# A nanobody against a Ty1/copia-type protein from Austropuccinia psidii

The starting design was a 125-residue nanobody, modeled against a reverse transcriptase Ty1/copia-type domain-containing protein from Austropuccinia psidii MF-1. All structures and outcomes here were computed, and none was tested experimentally.

Target sequence, possibly a single domain: MLGVKITHDKNFISLDQQHFIESLLKLYGMGKCKPVSTPLPPQAHMGPASEDELARFKELKISYRSAIGSINYLSTASRPDLSYAVSSLSQFLENPGINHWNNFLHVLKYLNGSQDVGLV

Starting nanobody: DVQLVESGGGSVQAGGSLRLSCAASGKTFDILLYGWFRQAPGKEREGVAAGLRHINRTYYADSVKGRFTVSLDNAENTVYLQMNSLKPEDTALYYCAALVRLVSLLVGEEDFDYWGQGTQVTVSS

Modelled complex:
Amino acid sequence: MLGVKITHDKNFISLDQQHFIESLLKLYGMGKCKPVSTPLPPQAHMGPASEDELARFKELKISYRSAIGSINYLSTASRPDLSYAVSSLSQFLENPGINHWNNFLHVLKYLNGSQDVGLV
Amino acid sequence: DVQLVESGGGSVQAGGSLRLSCAASGKTFDILLYGWFRQAPGKEREGVAAGLRHINRTYYADSVKGRFTVSLDNAENTVYLQMNSLKPEDTALYYCAALVRLVSLLVGEEDFDYWGQGTQVTVSS
């Protein structure tokens, strides 16, 4: 999967996967999170966001699309265990709420607890 | 939006040193990677050095390894390029760039979202 960027013919930097994951964790405030053992919690709240949930997420001023794009890359490159979570979260790219964001953060907690496994 | 402003360019004799600075302003929270690029007259722009914002990891083109060092001051939203042992072939317009979306392990020029206007470095023999 490395090097599969069909729109690019001039690569400058090759990141390793652990640095990729660590950068995401630190960006989203999860560098010292308590790890979890599943990509999504049991019975994850994944329905459409309420008005309150939309407003609370908007206050964070975070690009949901960028965040999902990063874990989508991981799911296709090396972490197929993320596929369901990514697919589920991707349904809300147009109208993300704090509920969807909290599920994304759960994925990051899972990545923190499993990056030593070396899945590839 | 992110704005990047380079400074510190100038003229120096071969073997000399310069330190470039790049001050970032605006919505800098999302920046994941800073890059330095350069373009000599008549040549394509090339990557020189880069640094991940949140972890201590830096990257260098083979032509500058051991001579150039990237450092970051996240409190000041500033990235630096220390250029030592300069050669005439280092003469170029140097650009600072920032990437706010990390969606591949392979990163090239086209992945950088924001660019400065550049600062000229001229190395005379």

Numbering runs sequentially along each chain, without an antibody scheme. The binder's CDR3 formed backbone hydrogen bonds along the target's F12–L15 loop and reached the helices carrying F20 and Y73. CDR2 lay across the same loop and the H19–L27 helix, while CDR1 met L27 and I13. Edits always refer to the binder, and each variant was compared with its parent, the best design up to that point.

## CDR3 and the surface around target F20 and Y73

The modeled complex suggested that L32N/L105F tightened binding, and this variant became the parent. Binder F105 kept the leucine's backbone hydrogen bonds to target L15 and Y73 and its contact with F20 and Y73, while reaching Q17 and L74. N32 only grazed target S23 and L27, where leucine had rested. A ring plausibly suited the aromatic surroundings of 105, though neither edit was tested alone.

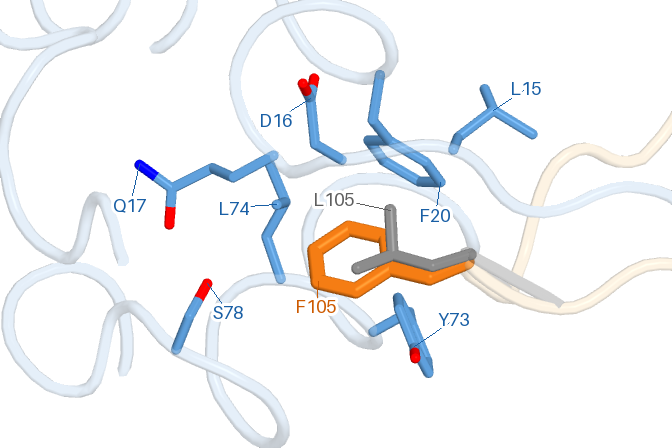
L105F beside target L15, F20, Y73 and L74, with the old side chain gray, the new one orange and target residues blue. The close-ups each come from a single predicted structure, whose polar contacts are dashed; the discussion ignores those that don't recur across predictions.

L102R/E110D produced far looser predicted binding, with no reliable placement on the target. Binder L102 had nestled against target L15 and F20, whereas E110 had no steady partner. A charge among those hydrophobic groups was the likelier culprit.

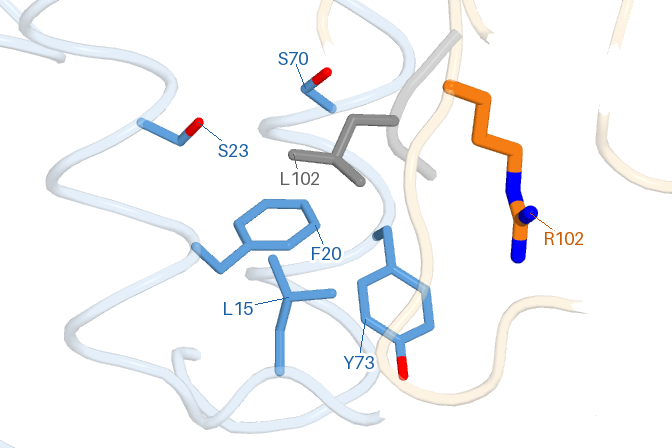
L102R near target L15, F20 and S70, with the variant laid onto the parent's pose.

For H54F/V103Y, the computed call was worse. Binder F54 met target K26 and L27 as histidine had. Y103 extended beyond valine's contact with target G69 to S66 and S70, hydrogen-bonding to S66, while binder F29 lost target I62. The added contacts did not explain the decline.

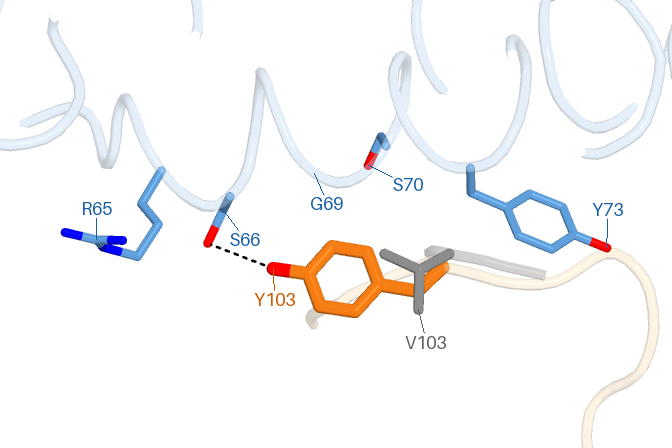
V103Y beside target S66, G69 and S70.

Relative to the parent, L33M/F105S made the predicted interaction much weaker, and the binding mode became uncertain. Binder L33 had touched target I13. Methionine preserved its hydrophobic character, but serine probably could not replace the ring against target F20, Y73 and L74.

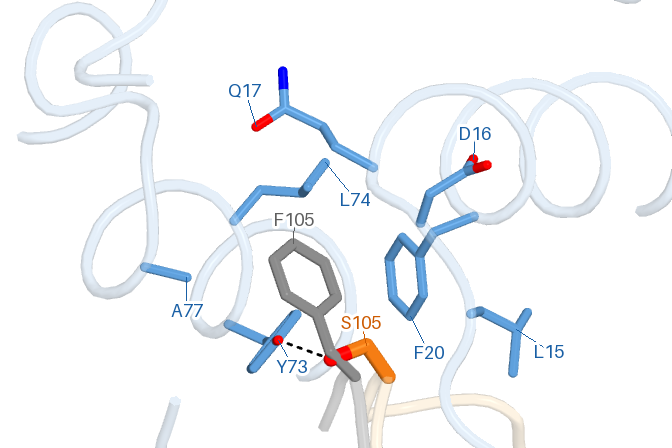
F105S near target F20, Y73 and L74.

When Y59M/F105N was introduced, the modeled complex was far weaker and had no dependable geometry. Two binder rings went at once: Y59 from target I13 and S14, and F105 from its largely nonpolar site. Either loss could have been responsible.

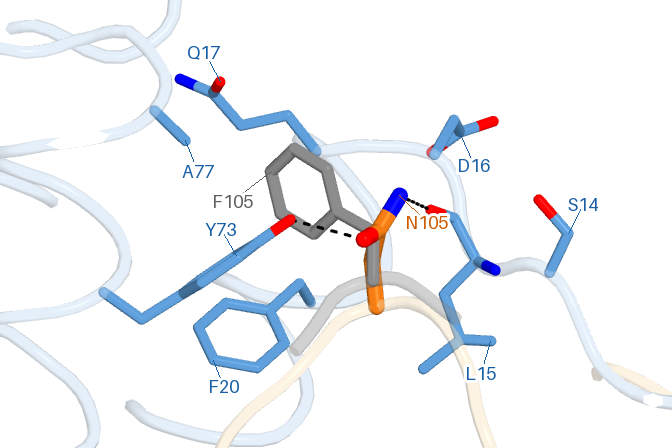
F105N near target Q17, F20 and Y73.

## CDR2 and the target's H19–L27 helix

With H54W/R57F included, the binder was expected to underperform the parent badly, and it could not be placed with confidence. Binder H54 had lain against target K26 and L27, and R57 against H19. Tryptophan may have been too bulky, or the flexible, charged arginine may have been missed.

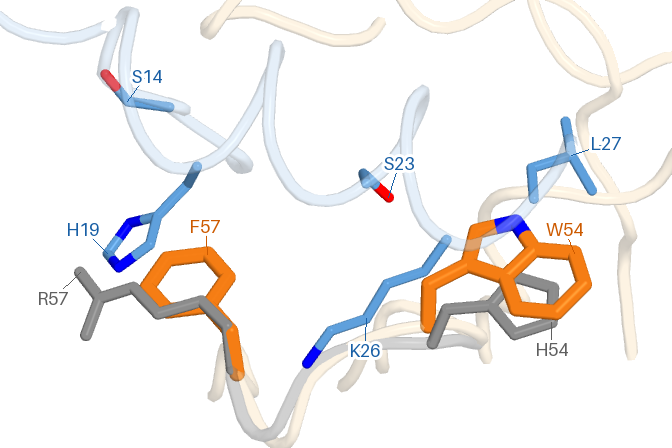
H54W/R57F near target H19, K26 and L27, with the variant laid onto the parent's pose.

Modeling suggested that R57L/L102Q greatly loosened binding, leaving no trustworthy arrangement. The edits removed the binder's arginine from target H19 and put a polar amide where leucine had met target L15 and F20. Even uncharged polarity may have been costly there, though the blame could not be divided.

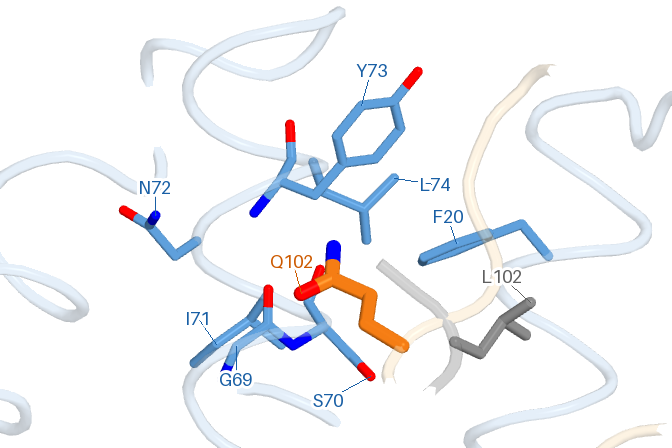
L102Q near target F20, S70 and Y73, with the variant laid onto the parent's pose.

H54L/I55V produced tighter predicted binding and was carried forward as the new parent. Binder L54 retained contact with target K26 and L27 and added a backbone hydrogen bond to K26. V55 kept target H19 and E22 but exchanged K26 for S23. Together, the compact aliphatic side chains may have let CDR2 settle more comfortably against the helix.

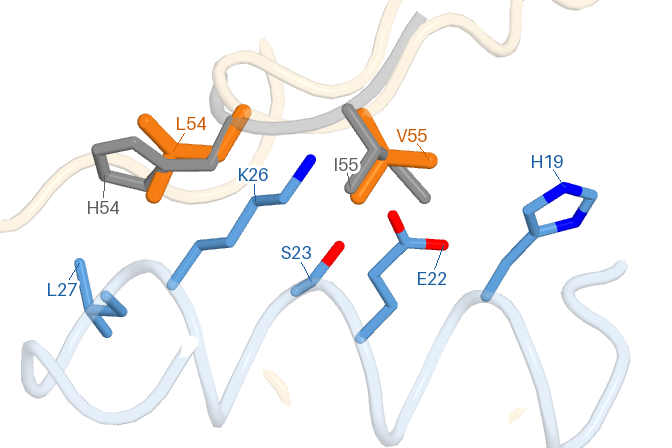
H54L/I55V along target H19, E22, S23, K26 and L27.

## CDR3 between the target's loop and helices

The predicted call on V103L/F105D was far worse, with no credible docking. Binder V103 had sat against target G69, and F105 against F20, Y73 and L74. Burying aspartate's charge there would probably have been expensive, obscuring any effect of the leucine.

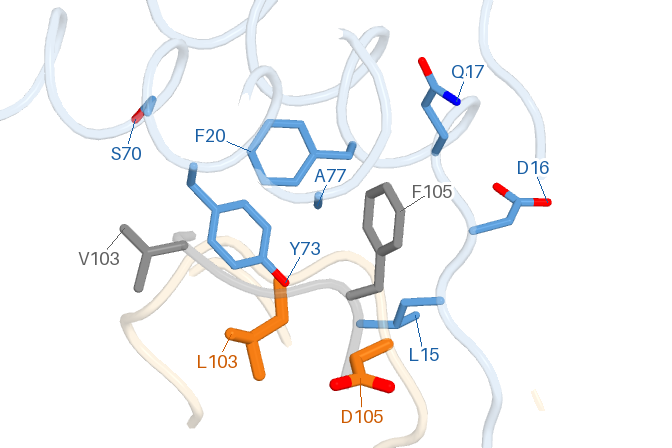
V103L/F105D near target F20, S70 and Y73.

Compared with the parent, V107K/E110Y made the computed interaction much weaker, and the binder adopted a different pose. Binder V107 had paired its backbone with target I13 and leaned on that residue; K107 lay against F20 and Y73 instead. Y110, replacing a glutamate that brushed target T7, met K10 and I13 and made a backbone hydrogen bond to K10. These contacts apparently could not replace the original arrangement.

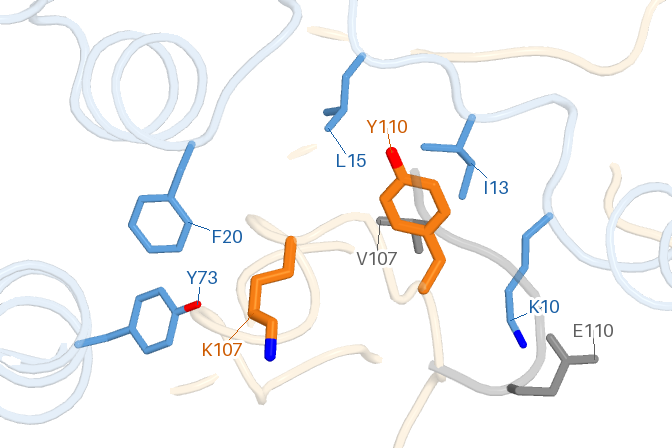
V107K/E110Y near target K10, I13, F20 and Y73, with the parent laid onto the new pose.

When N32L/V103A was introduced, the predicted complex was essentially no different, so the parent stayed. Binder L32 regained firmer contact with target S23 and L27, while A103 gave up G69 and only skimmed F20 and Y73. Either both positions tolerated these changes or their effects canceled.

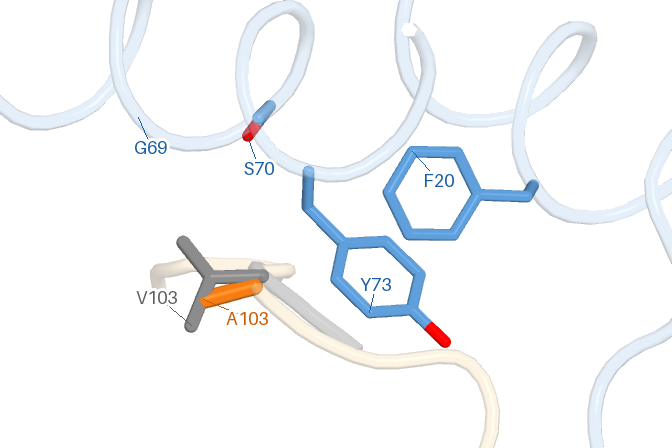
V103A near target F20, G69 and Y73.

## CDR2 and CDR3 around target L15 and H19

With L54A/V55I, the binder was expected to track the parent closely, and the parent was retained. Binder A54 touched target S23, K26 and L27 without the backbone hydrogen bond, and I55 reached K26 again. CDR1 gained contacts with target I62 and S63, while binder Y59 lost F12 and L15. A large side chain at 54 seemed unnecessary, at least beside isoleucine.

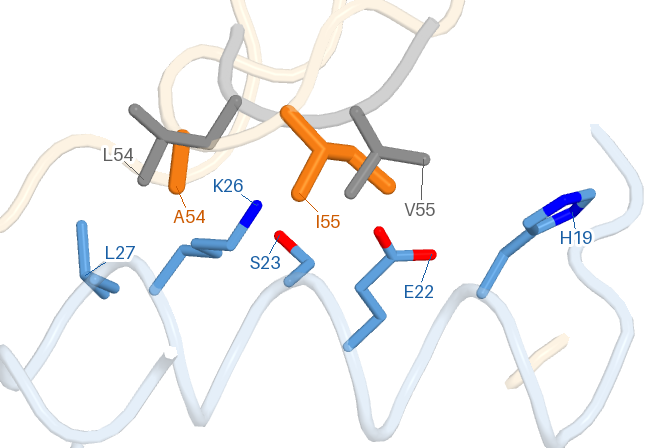
L54A/V55I along target H19, E22, S23, K26 and L27.

The model suggested that V55G/E109N loosened binding sharply, and it gave no convincing pose. Binder E109 had lacked a steady partner, whereas V55 had covered target H19, E22 and S23. Glycine removed that side chain and may also have made CDR2 too flexible.

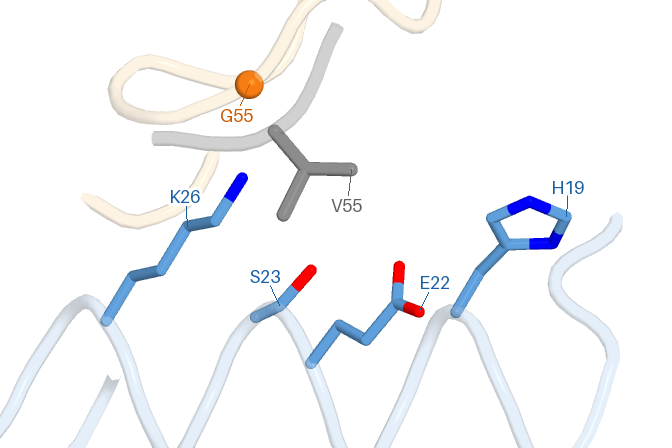
V55G near target H19, E22 and S23.

S104M/F105R produced much looser predicted binding, and the pose shifted. Binder M104 spread from serine's contact with target Y73 onto D16, Q17, F20, L74 and A77, covering the ring's former ground. R105 kept only the backbone pairing with target L15. Neither this takeover nor a new salt bridge from binder R57 to target E22 appeared to compensate.

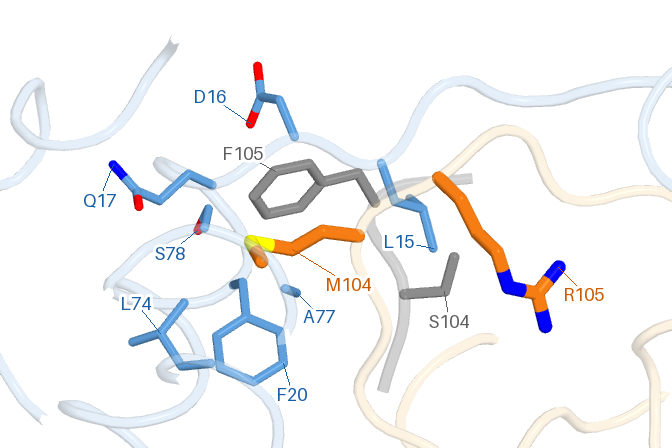
S104M/F105R near target L15, Q17, F20, L74 and A77.

For D30S/Y59I, the computed call was far worse, and the binder's position was unresolved. Binder D30 had scarcely reached target L27, but Y59 had spanned F12, I13 and L15. Isoleucine perhaps lacked the ring's breadth, which would also fit the earlier methionine variant.

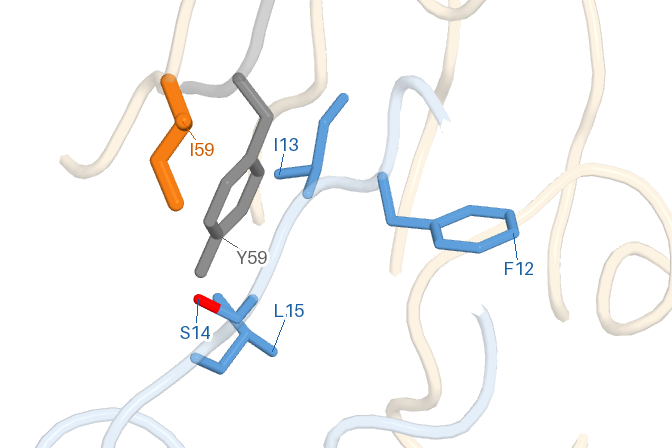
Y59I near target F12, I13 and L15.

## The target's N11–L15 loop and nearby helix

Relative to the parent, N32I/V107I made the predicted interaction stronger, and this variant became the parent. Binder I32 rested on target L27, which asparagine had only grazed. I107 preserved valine's backbone pairing and side-chain contact with target I13, and binder L102 additionally reached L24. Extra hydrophobic surface plausibly helped, though neither edit could be credited alone.

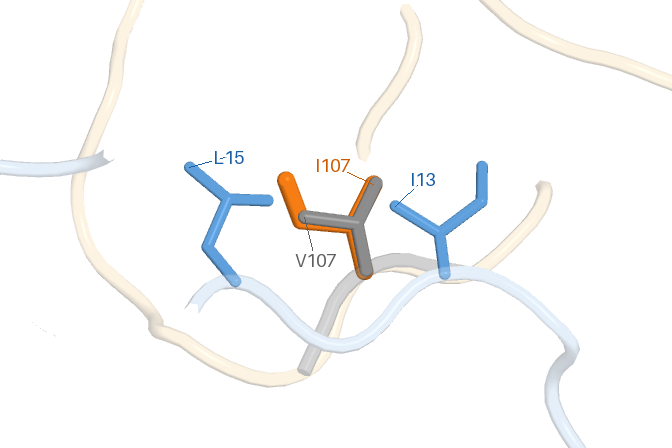
V107I beside target I13 and L15.

When R53T/L106H was introduced, the modeled complex was far weaker. Binder T53 lost arginine's faint touch on target L27. H106 replaced leucine's packing against target S14 with a hydrogen bond and also met N11. Binder L102 lost target L15 and A50 lost I13, so the new polar contact may have come at the expense of hydrophobic fit.

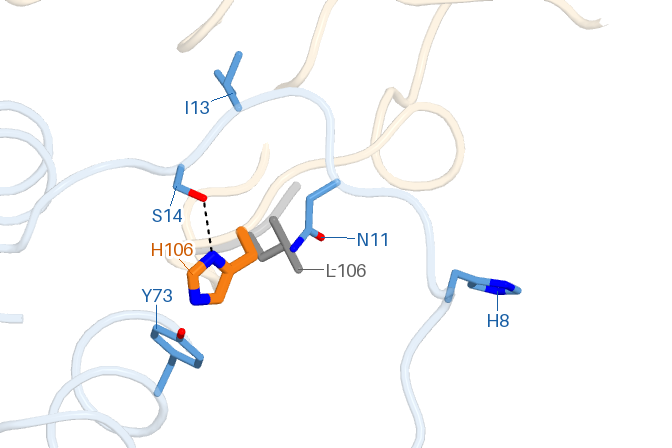
L106H beside target N11 and S14.

With R57Y/S104P included, the binder was expected to fall far short of the parent. Binder Y57 kept target H19 and added I13 and L15, while P104 touched Y73 as serine had. However, binder L54 lost its hydrogen bond to target K26, V55 lost H19, and L102 lost L15. Tyrosine may have displaced its neighbors, or proline may have strained CDR3.

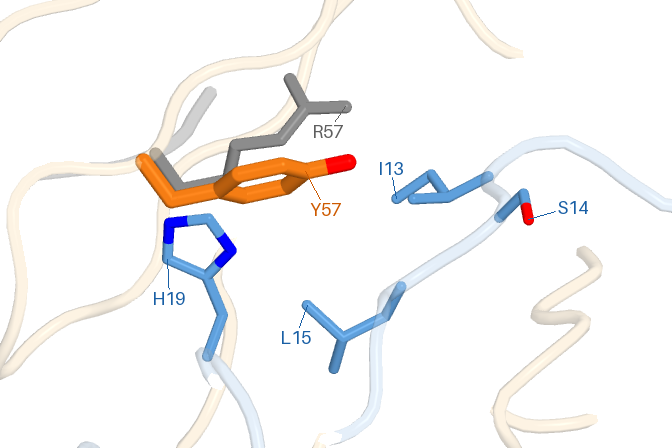
R57Y near target I13, L15 and H19.

## What this target wants from a binder

The best design overall differed from the start by L32I/H54L/I55V/L105F/V107I. It was predicted to bind far better, with a confidently modeled interface.

Final nanobody: DVQLVESGGGSVQAGGSLRLSCAASGKTFDIILYGWFRQAPGKEREGVAAGLRLVNRTYYADSVKGRFTVSLDNAENTVYLQMNSLKPEDTALYYCAALVRLVSFLIGEEDFDYWGQGTQVTVSS

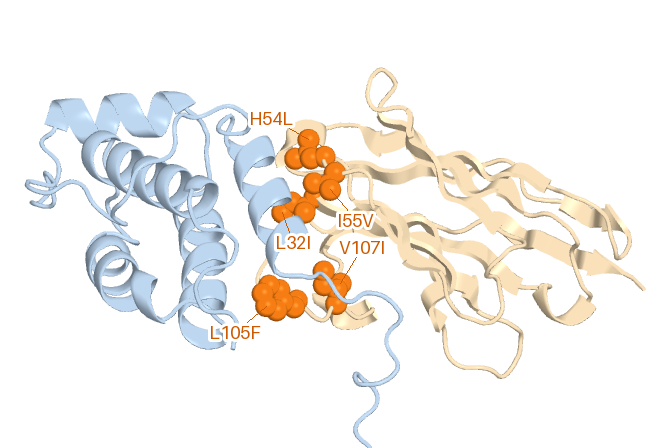
The whole final complex, with the target pale blue, the binder pale orange and side chains that differ from the start as orange spheres.

The predictions favored a hydrophobic CDR3 anchored by backbone hydrogen bonds to target I13 and L15. That meant phenylalanine at binder 105 against target F20, Y73 and L74, leucine at 102 against L15, F20 and L24, and a branched aliphatic residue at 107 against I13. Around this core, they favored leucine at binder 106, serine at 104 and a small side chain at 103.

Along the target's H19–L27 helix, the predictions favored isoleucine at binder 32, leucine or alanine at 54, valine or isoleucine at 55, and arginine at 57. Tyrosine remained the preferred residue at binder 59, over the target's loop.

Because edits came in pairs, these preferences remained inferences. The modeled outcomes argued against polar or charged replacements at binder 102 and 105–107, larger aromatic rings at 54, glycine at 55, and replacing R57 or Y59. They also gave little reason to pursue new contacts that disturbed the hydrophobic core.